User: The target is the (S)-ureidoglycine aminohydrolase cupin domain-containing protein from Hyphomicrobiales.

Target sequence: MTGIVRIDTSPLDRVADPIDPAKVLAGAPVTGTRPATEDDARGFYTGVWESAPGTWSVDYAEDELCVILVGRLRLTSEAGHAEEFSAGQSFVIPRGFRGTWETIEPVRKIYAILTA

Starting minibinder: NNPDEIGVSKLVLYKLRKQVRESENLAFIEYLYEDYHAKYEAAIAEGKRIPKKYLDLLEDAIEAYYRVKKKKEAEQ

A model of the two together, with the target as the first chain:
């Protein structure tokens, strides 16, 4: 094994994982995940994630790099500061971020998550 | 990537356990338990191995369900 892990960025077969309705603010969002790296010892996870349109509250206990491949989303902080991202853009959600995620157009992204 | 093991992401299990432990929504907790329990039963029927953290998720859901149910009954 070379130790290098390819990330398969093709569309997911299933995007149907529900979000706790108590956190949903609009729509009926569902998500899907195709993992690549899953290193529990280091708390490091990578893969591809997809989301159908909808808005839900988020409370990040992890740092997350997001690289948007397809779609459009809006992140809004508790203070009301909003940023919109689309295909070709990348950003980091730092741990401690609280606010909302809105999938405006169906999203596919590469993620890298650090939980440690 | 273990074909002899039920196919579920470690990250997904981590996130679902967090959601379940924090949830106050009986319908969501019950739905998640029923879905993952059905997948567990199918995997057992196929002879697949079940990771401890998968079983921990099922246990967390049962515990969360009764915690929330008891809390709601006390509010009546």
């Amino acid at each position: 094994m070379t130790g290098i892990v390819r990330i398969d960025t093709s569309p997911l077969d299933r995007v149907a994982d529900p979000i706790d309705p108590a956190k949903v603010l609009a729509g009926a969002p569902v998500t899907g995940t195709r993992p690549a790296t899953e290193d529990d010892a280091r708390g490091f996870y990578t893969g591809v994630w997809e989301s159908a349109p909808g808005t839900w509250s988020v409370d990040y206990a992890e740092d997350e790099l997001c690289v948007i491949l397809v779609g459009r989303l809006r992140l809004t902080s508790e203070a009301g500061h909003a940023e919109e991202f689309s295909a070709g853009q990348s950003f980091v959600i730092p741990r401690g971020f609280r606010g909302t995620w809105e999938t405006i157009e169906p999203v596919r992204k590469i993620y890298a998550i650090l939980t440690a | 990537n273990n074909p002899d093991e039920i196919g579920v992401s470690k990250l997904v299990l981590y996130k679902l356990r967090k959601q379940v432990r924090e949830s106050e929504n009986l319908a969501f907790i019950e739905y998640l338990y029923e879905d993952y329990h059905a997948k567990y039963e199918a995997a057992i029927a196929e002879g697949k191995r079940i990771p401890k953290k998968y079983l921990d998720l099922l246990e967390d859901a049962i515990e969360a369900y009764y915690r929330v149910k008891k809390k709601k009954e006390a509010e009546q």

All structures and binding effects discussed here are computed predictions, not measurements.

For the first round, characterise the effect of L to A at binder position 11.

Reply: Unfavourable: predicted binding suffers. In helix 1, L11 rests against target Y45, Y111 and I113, while its backbone hydrogen-bonds to target E38. The variant has no reliable pose, probably because alanine is too small to cover that hydrophobic patch.

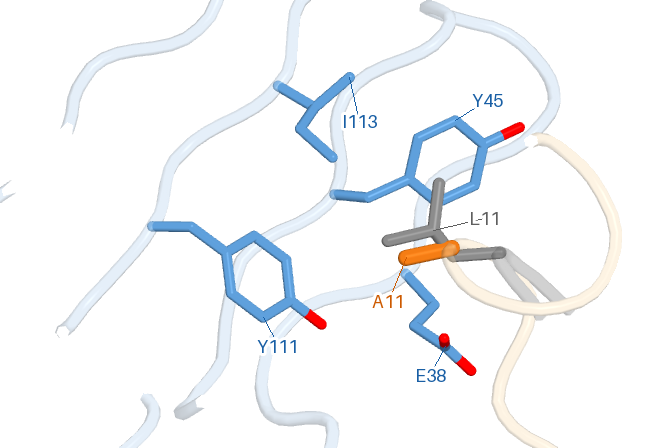
L to A at position 11, old side chain gray and new orange, with target E38, Y45, Y111 and I113 in blue. Only one of the repeated predictions is pictured each time, with dashes for its possible hydrogen bonds; a bond that most other predictions lack is treated as absent in the text.

User: How does S to D at position 23 compare with the starting design?

Reply: It is predicted to do far worse. The loop residue S23 hydrogen-bonds to target D20, and the variant cannot be placed confidently. Aspartate likely replaces that bond with repulsion between acids.

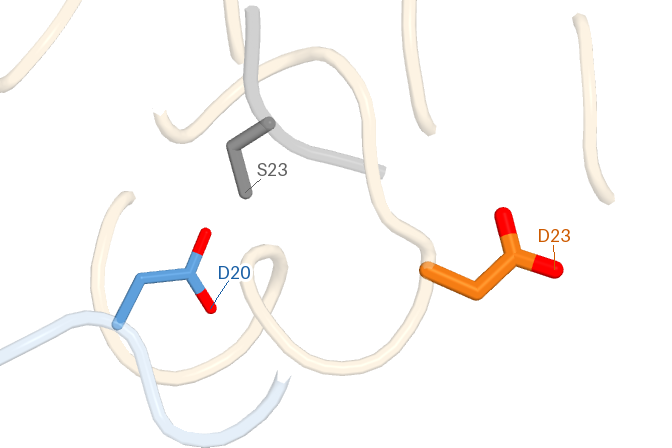
S to D at position 23, overlaid on the earlier pose beside target D20.

User: Is K to S at position 10 an improvement?

Reply: Yes, a predicted improvement, making this the best design so far. This helix 1 position keeps its backbone bond to target E38. Where lysine lies against target D40, the short serine hydrogen-bonds to it, which may explain the gain. Binder K18 also gains a bond to the backbone of target D59.

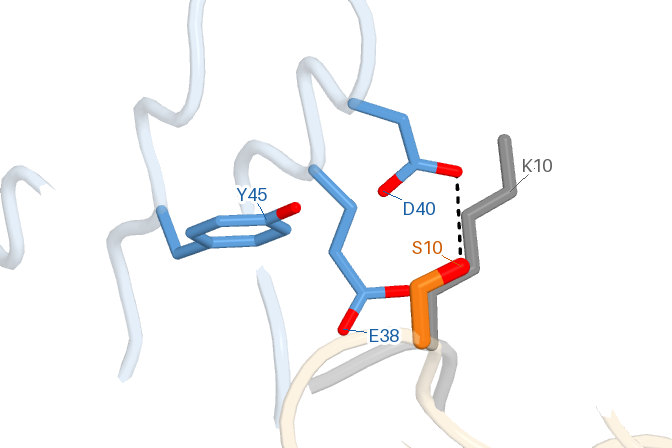
K to S at position 10, with target E38, D40 and Y45.

User: Does L to Y at position 11, with E to Y at position 22, match, exceed or fall short of that design?

Reply: It falls far short in predicted binding, with no dependable pose. Tyrosine may crowd the patch that binder L11 occupies, and it cannot reproduce the salt bridge from helix 1's E22 to target K23. Either mutation could be responsible.

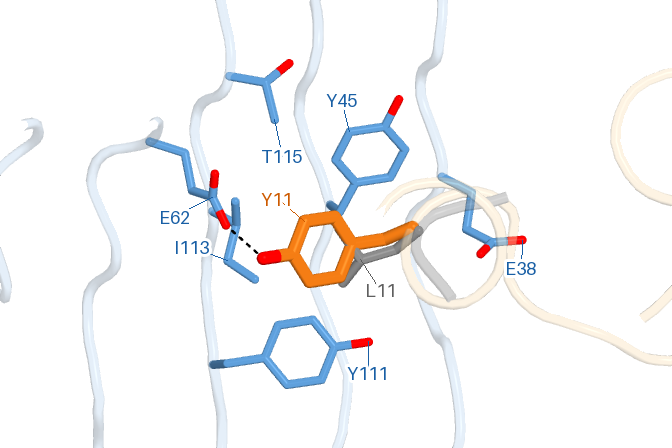
L to Y at position 11, with target residues including Y45, Y111 and I113.

User: Would F to W at position 28 give a stronger or a weaker binder?

Reply: A weaker one, as modelled. Both rings lie against target D20 and P21 from helix 2, but binder N25 loses its hydrogen bond to D20. The larger ring may disturb the neighbouring loop in this design.

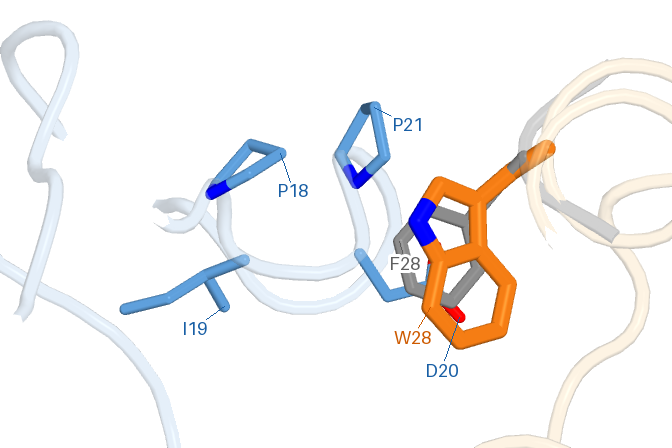
F to W at position 28, with target P18, I19, D20 and P21.

User: Characterise S to D at position 9, K to E at position 15 and N to S at position 25 together.

Reply: Strongly unfavourable in the prediction, which finds no convincing pose. Beforehand, loop residues S9 and N25 hydrogen-bond to target E38 and D20 respectively, while helix 1's K15 grazes target I113. Adding acids probably suits this acidic surface poorly.

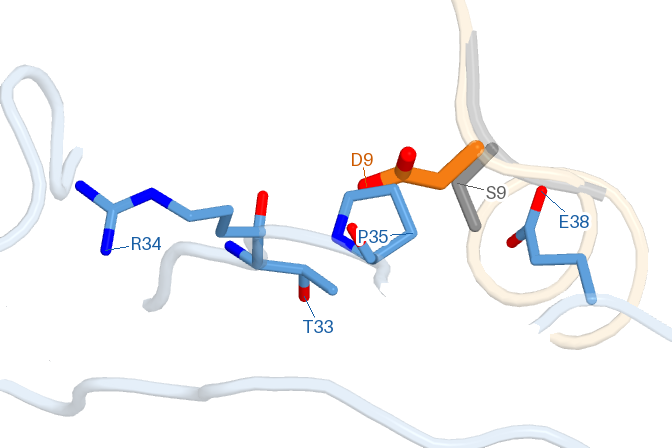
S to D at position 9, overlaid on the earlier pose near target T33, R34, P35 and E38.

User: Evaluate K to Q at position 15 with K to I at position 18.

Reply: The pair is predicted to underperform the best design so far by a wide margin, and its placement is uncertain. Isoleucine's side chain cannot make K18's hydrogen bond to target D59, and removing both positive charges may weaken attraction to the target.

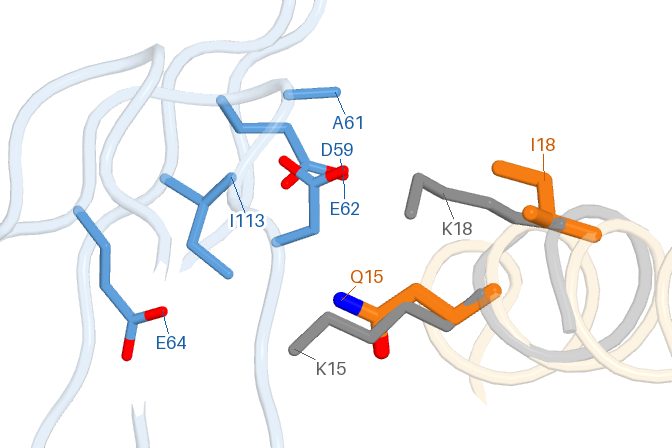
K to Q at position 15 and K to I at position 18, near target D59, E62 and I113.

User: Is S to K at position 10, with A to L at position 61, an improvement?

Reply: No, predicted binding is roughly equal, so S10 stays. Lysine again lies against target D40 without serine's hydrogen bond, and binder N25 loses its bond to target D20. Binder position 61, in helix 3, makes no lasting contact either way. The contacts do not explain the tie.

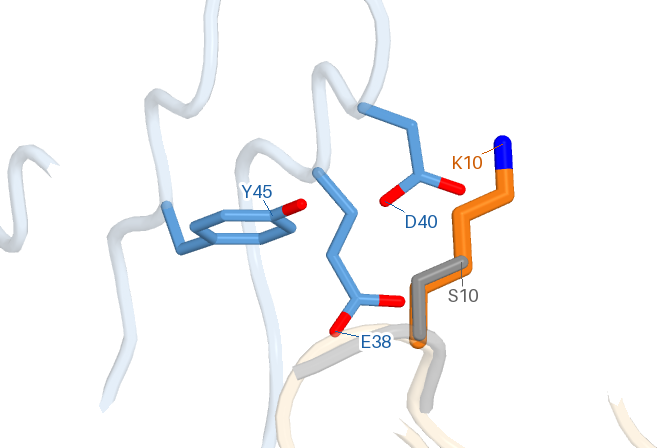
S to K at position 10, with target E38, D40 and Y45.

User: Does K to I at position 15, with F to R at position 28, retain binding?

Reply: It is predicted to fall far short, without a trustworthy pose. Flexible, charged arginine may be a poor substitute for F28's ring against target D20 and P21, though losing binder K15 could also matter.

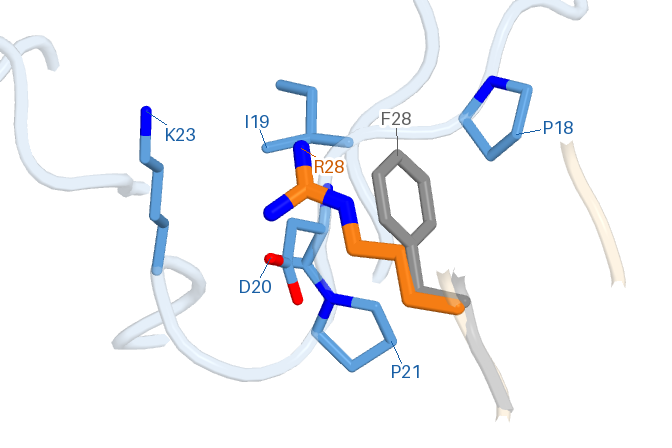
F to R at position 28, overlaid on the earlier pose near target P18, D20 and P21.

User: Would K to E at position 15, Q to N at position 19 and F to Y at position 28 together help or hurt?

Reply: They hurt predicted binding. Binder Y28 keeps the ring's contacts, but E15 sits near target E62, where repulsion is plausible. In helix 1, the shorter N19 brushes only target K23, no longer D20. Binder N25 also loses its bond to D20.

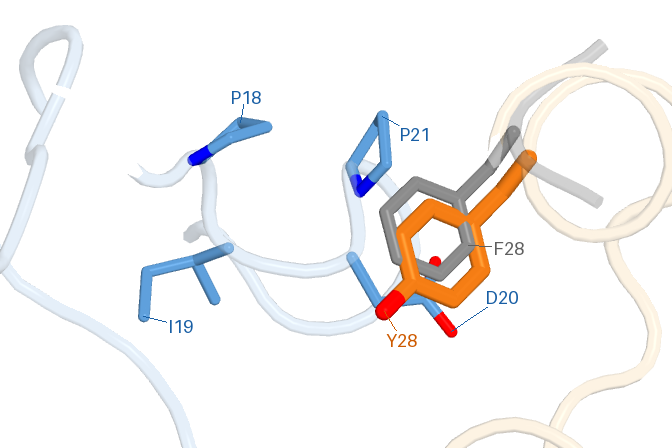
F to Y at position 28, with target P18, I19, D20 and P21.

User: Characterise Y to W at position 14 with K to N at position 53.

Reply: Favourable: predicted binding improves, and both mutations carry forward. In helix 1, W14 gives up tyrosine's hydrogen bond to target E62 but lies against both E62 and T115. In helix 3, N53 loses lysine's salt bridge to target D40. Broader packing, including binder K18 against target A61, may outweigh those losses, but neither mutation is isolated.

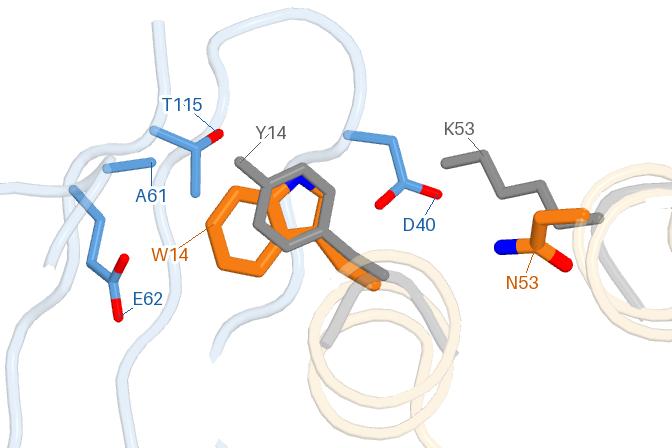
Y to W at position 14 and K to N at position 53, with target D40, A61, E62 and T115.

User: Evaluate S to R at position 10, L to M at position 11 and F to S at position 28.

Reply: This variant is expected to underperform badly. Binder R10 forms a salt bridge with target D40, M11 keeps leucine's partners, and S28 hydrogen-bonds to target D20. That apparently cannot offset losing the ring against target P21, along with binder S9's bond to target E38 and binder E22's salt bridge.

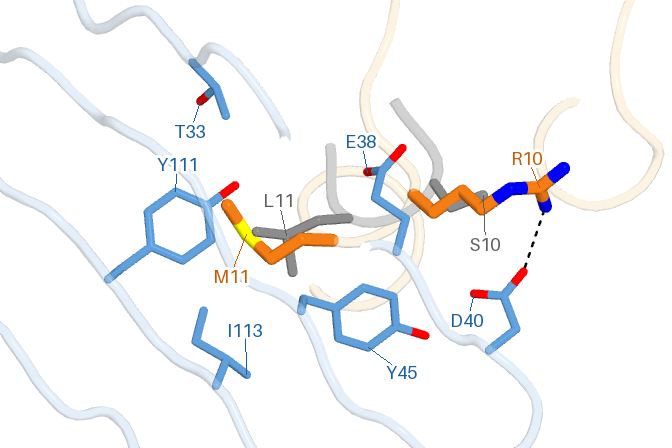
S to R at position 10 and L to M at position 11, near target E38, D40 and Y45.

User: Do L to D at position 11, W to N at position 14 and K to I at position 18 improve the design?

Reply: No, they are a large predicted step backward, leaving no credible pose. Aspartate would put a charge against target Y45, Y111 and I113, which is probably costly. The other mutations remove the ring against target T115 and the amine near target D59.

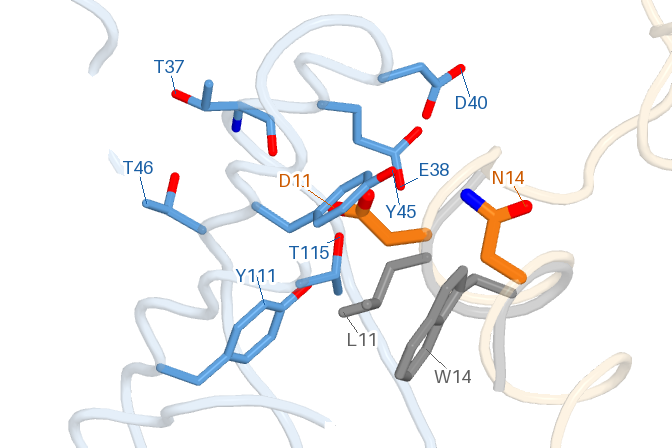
L to D at position 11 and W to N at position 14, overlaid on the earlier pose near target Y45, Y111 and T115.

User: Is binding retained with L to K at position 11, E to A at position 22 and S to R at position 23?

Reply: Computed binding falls far short, and the pose is unresolved. Lysine brings charge to the hydrophobic patch, alanine cannot pair with target K23, and arginine may be too long for serine's place beside target D20.

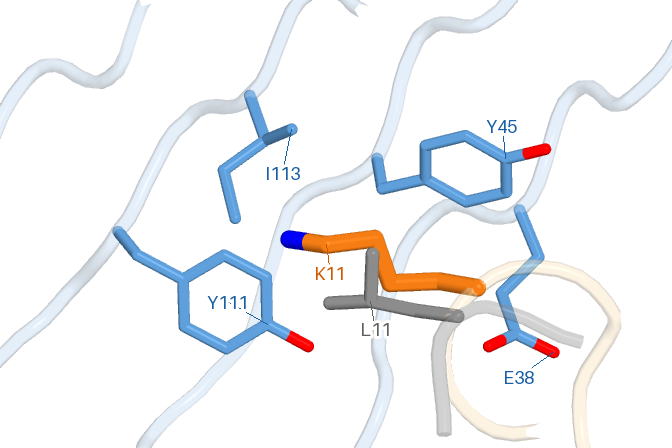
L to K at position 11, overlaid on the earlier pose with target E38, Y45, Y111 and I113.

User: Would L to N at position 11, V to F at position 12 and Q to R at position 19 be better or worse?

Reply: Far worse in the prediction, with no reliable placement. Polar asparagine likely suits leucine's patch poorly. Larger side chains might also disrupt binder V12's fit against target T33 and binder Q19's bond to the backbone of target D20.

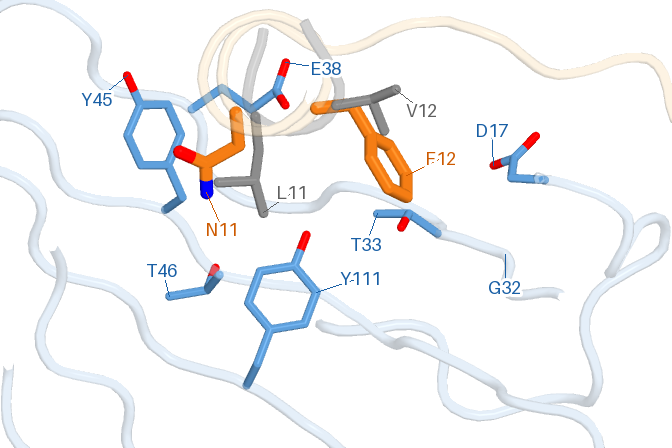
L to N at position 11 and V to F at position 12, overlaid on the earlier pose near target T33, Y45 and Y111.

User: Characterise E to P at position 22.

Reply: Unfavourable: modelled binding weakens. The salt bridge to target K23 disappears, and binder K18 leaves target A61 while pairing with target E62. Proline lacks a backbone hydrogen-bond donor and may distort the end of helix 1.

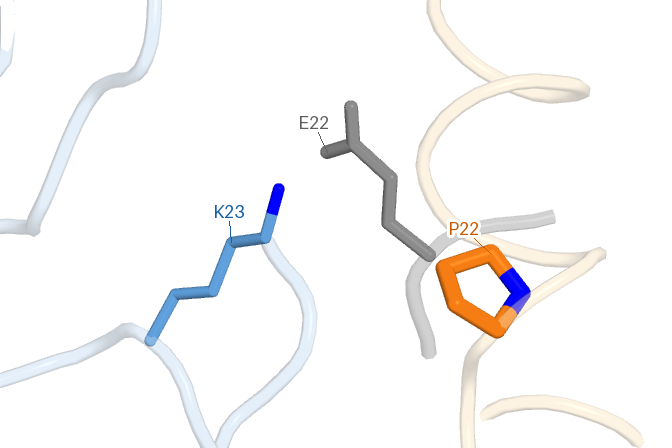
E to P at position 22, with target K23.

User: Evaluate F to W at position 28, N to R at position 53 and A to L at position 61.

Reply: This variant is predicted to outperform the best design so far by a wide margin, and replaces it. W28 keeps the contacts with target D20 and P21, adding packing against target I19 and a hydrogen bond to its backbone. Where N53 only grazes target D40, the longer R53 forms a salt bridge and also hydrogen-bonds to target Y45. Binder L16 and Q19 now reach target P18, although E22's salt bridge goes and L61 makes no steady contact.

Tryptophan alone does worse in round 5, so any benefit from it seems to depend on the surrounding sequence.

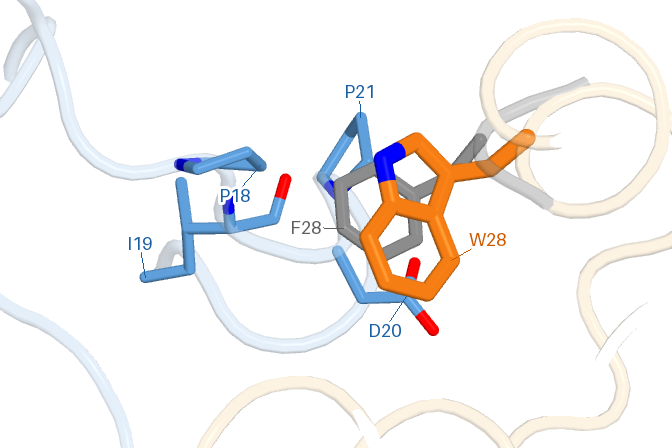
F to W at position 28, with target P18, I19, D20 and P21.

User: Is S to Y at position 23, with R to Y at position 53, an improvement?

Reply: No, a large predicted setback. The tyrosines merely brush target D20 and D40, losing the polar bonds at both positions. Binder S9, S10 and V12 also lose packing, suggesting a shift that new contacts with target P18 and E62 cannot offset.

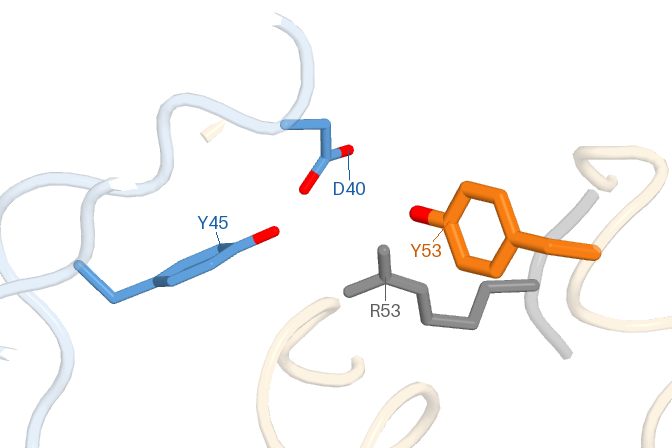
R to Y at position 53, with target D40 and Y45.

User: Does K to R at position 18, with W to F at position 28, match, exceed or fall short of the best design so far?

Reply: It falls short in predicted binding. R18 keeps lysine's contacts, while F28 keeps the packing but lacks the ring NH to bond with target I19. Binder L16 and Q19 also lose target P18. This points toward position 28 without isolating it.

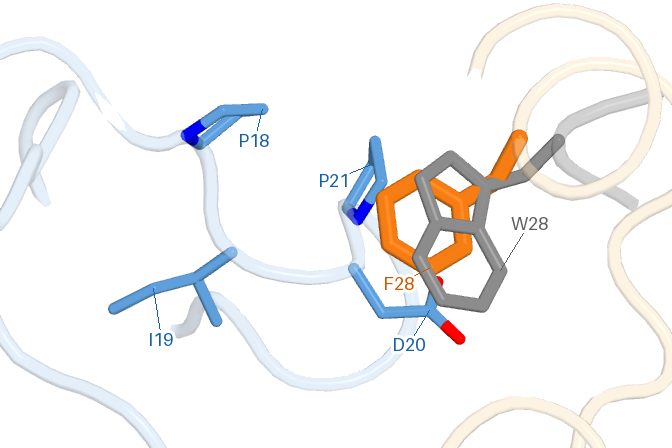
W to F at position 28, with target P18, I19, D20 and P21.

User: Which design is best overall, and what does this target want?

Reply: The round 17 design, predicted to bind far better than the start, with a confidently modelled interface. It carries S10, W14, W28, R53 and L61.

Final sequence: NNPDEIGVSSLVLWKLRKQVRESENLAWIEYLYEDYHAKYEAAIAEGKRIPKRYLDLLEDLIEAYYRVKKKKEAEQ

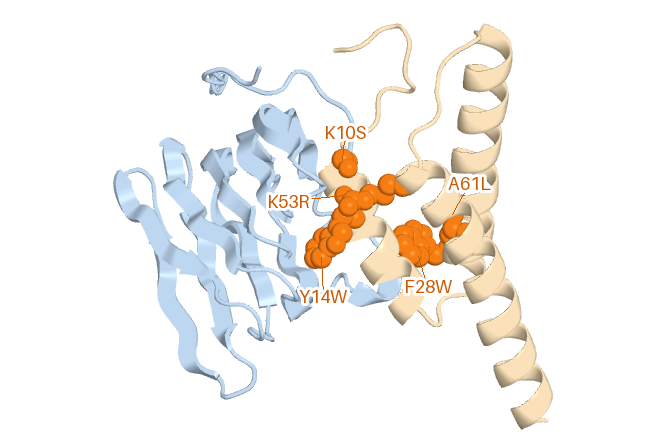
The final complex, target pale blue and binder pale orange, with side chains that differ from the start as orange spheres.

The predictions favour leucine at binder position 11 against target Y45, Y111 and I113, with small hydrogen-bonding serines at 9 and 10 for target E38 and D40. Further along helix 1, they favour a broad ring at 14 against target E62 and T115, and lysine at 18 reaching the backbone of target D59.

The target's P18 to P21 stretch suits small polar residues at binder positions 23 and 25 and an aromatic at 28. Tryptophan does best there in combination with binder L61 and R53, whose positive charge meets target D40.

The predictions argue against shrinking L11, placing acids beside target acids, or putting proline at 22. Combined mutations also caution against polar or charged residues at 11, bulk at 23 and removing the ring at 28.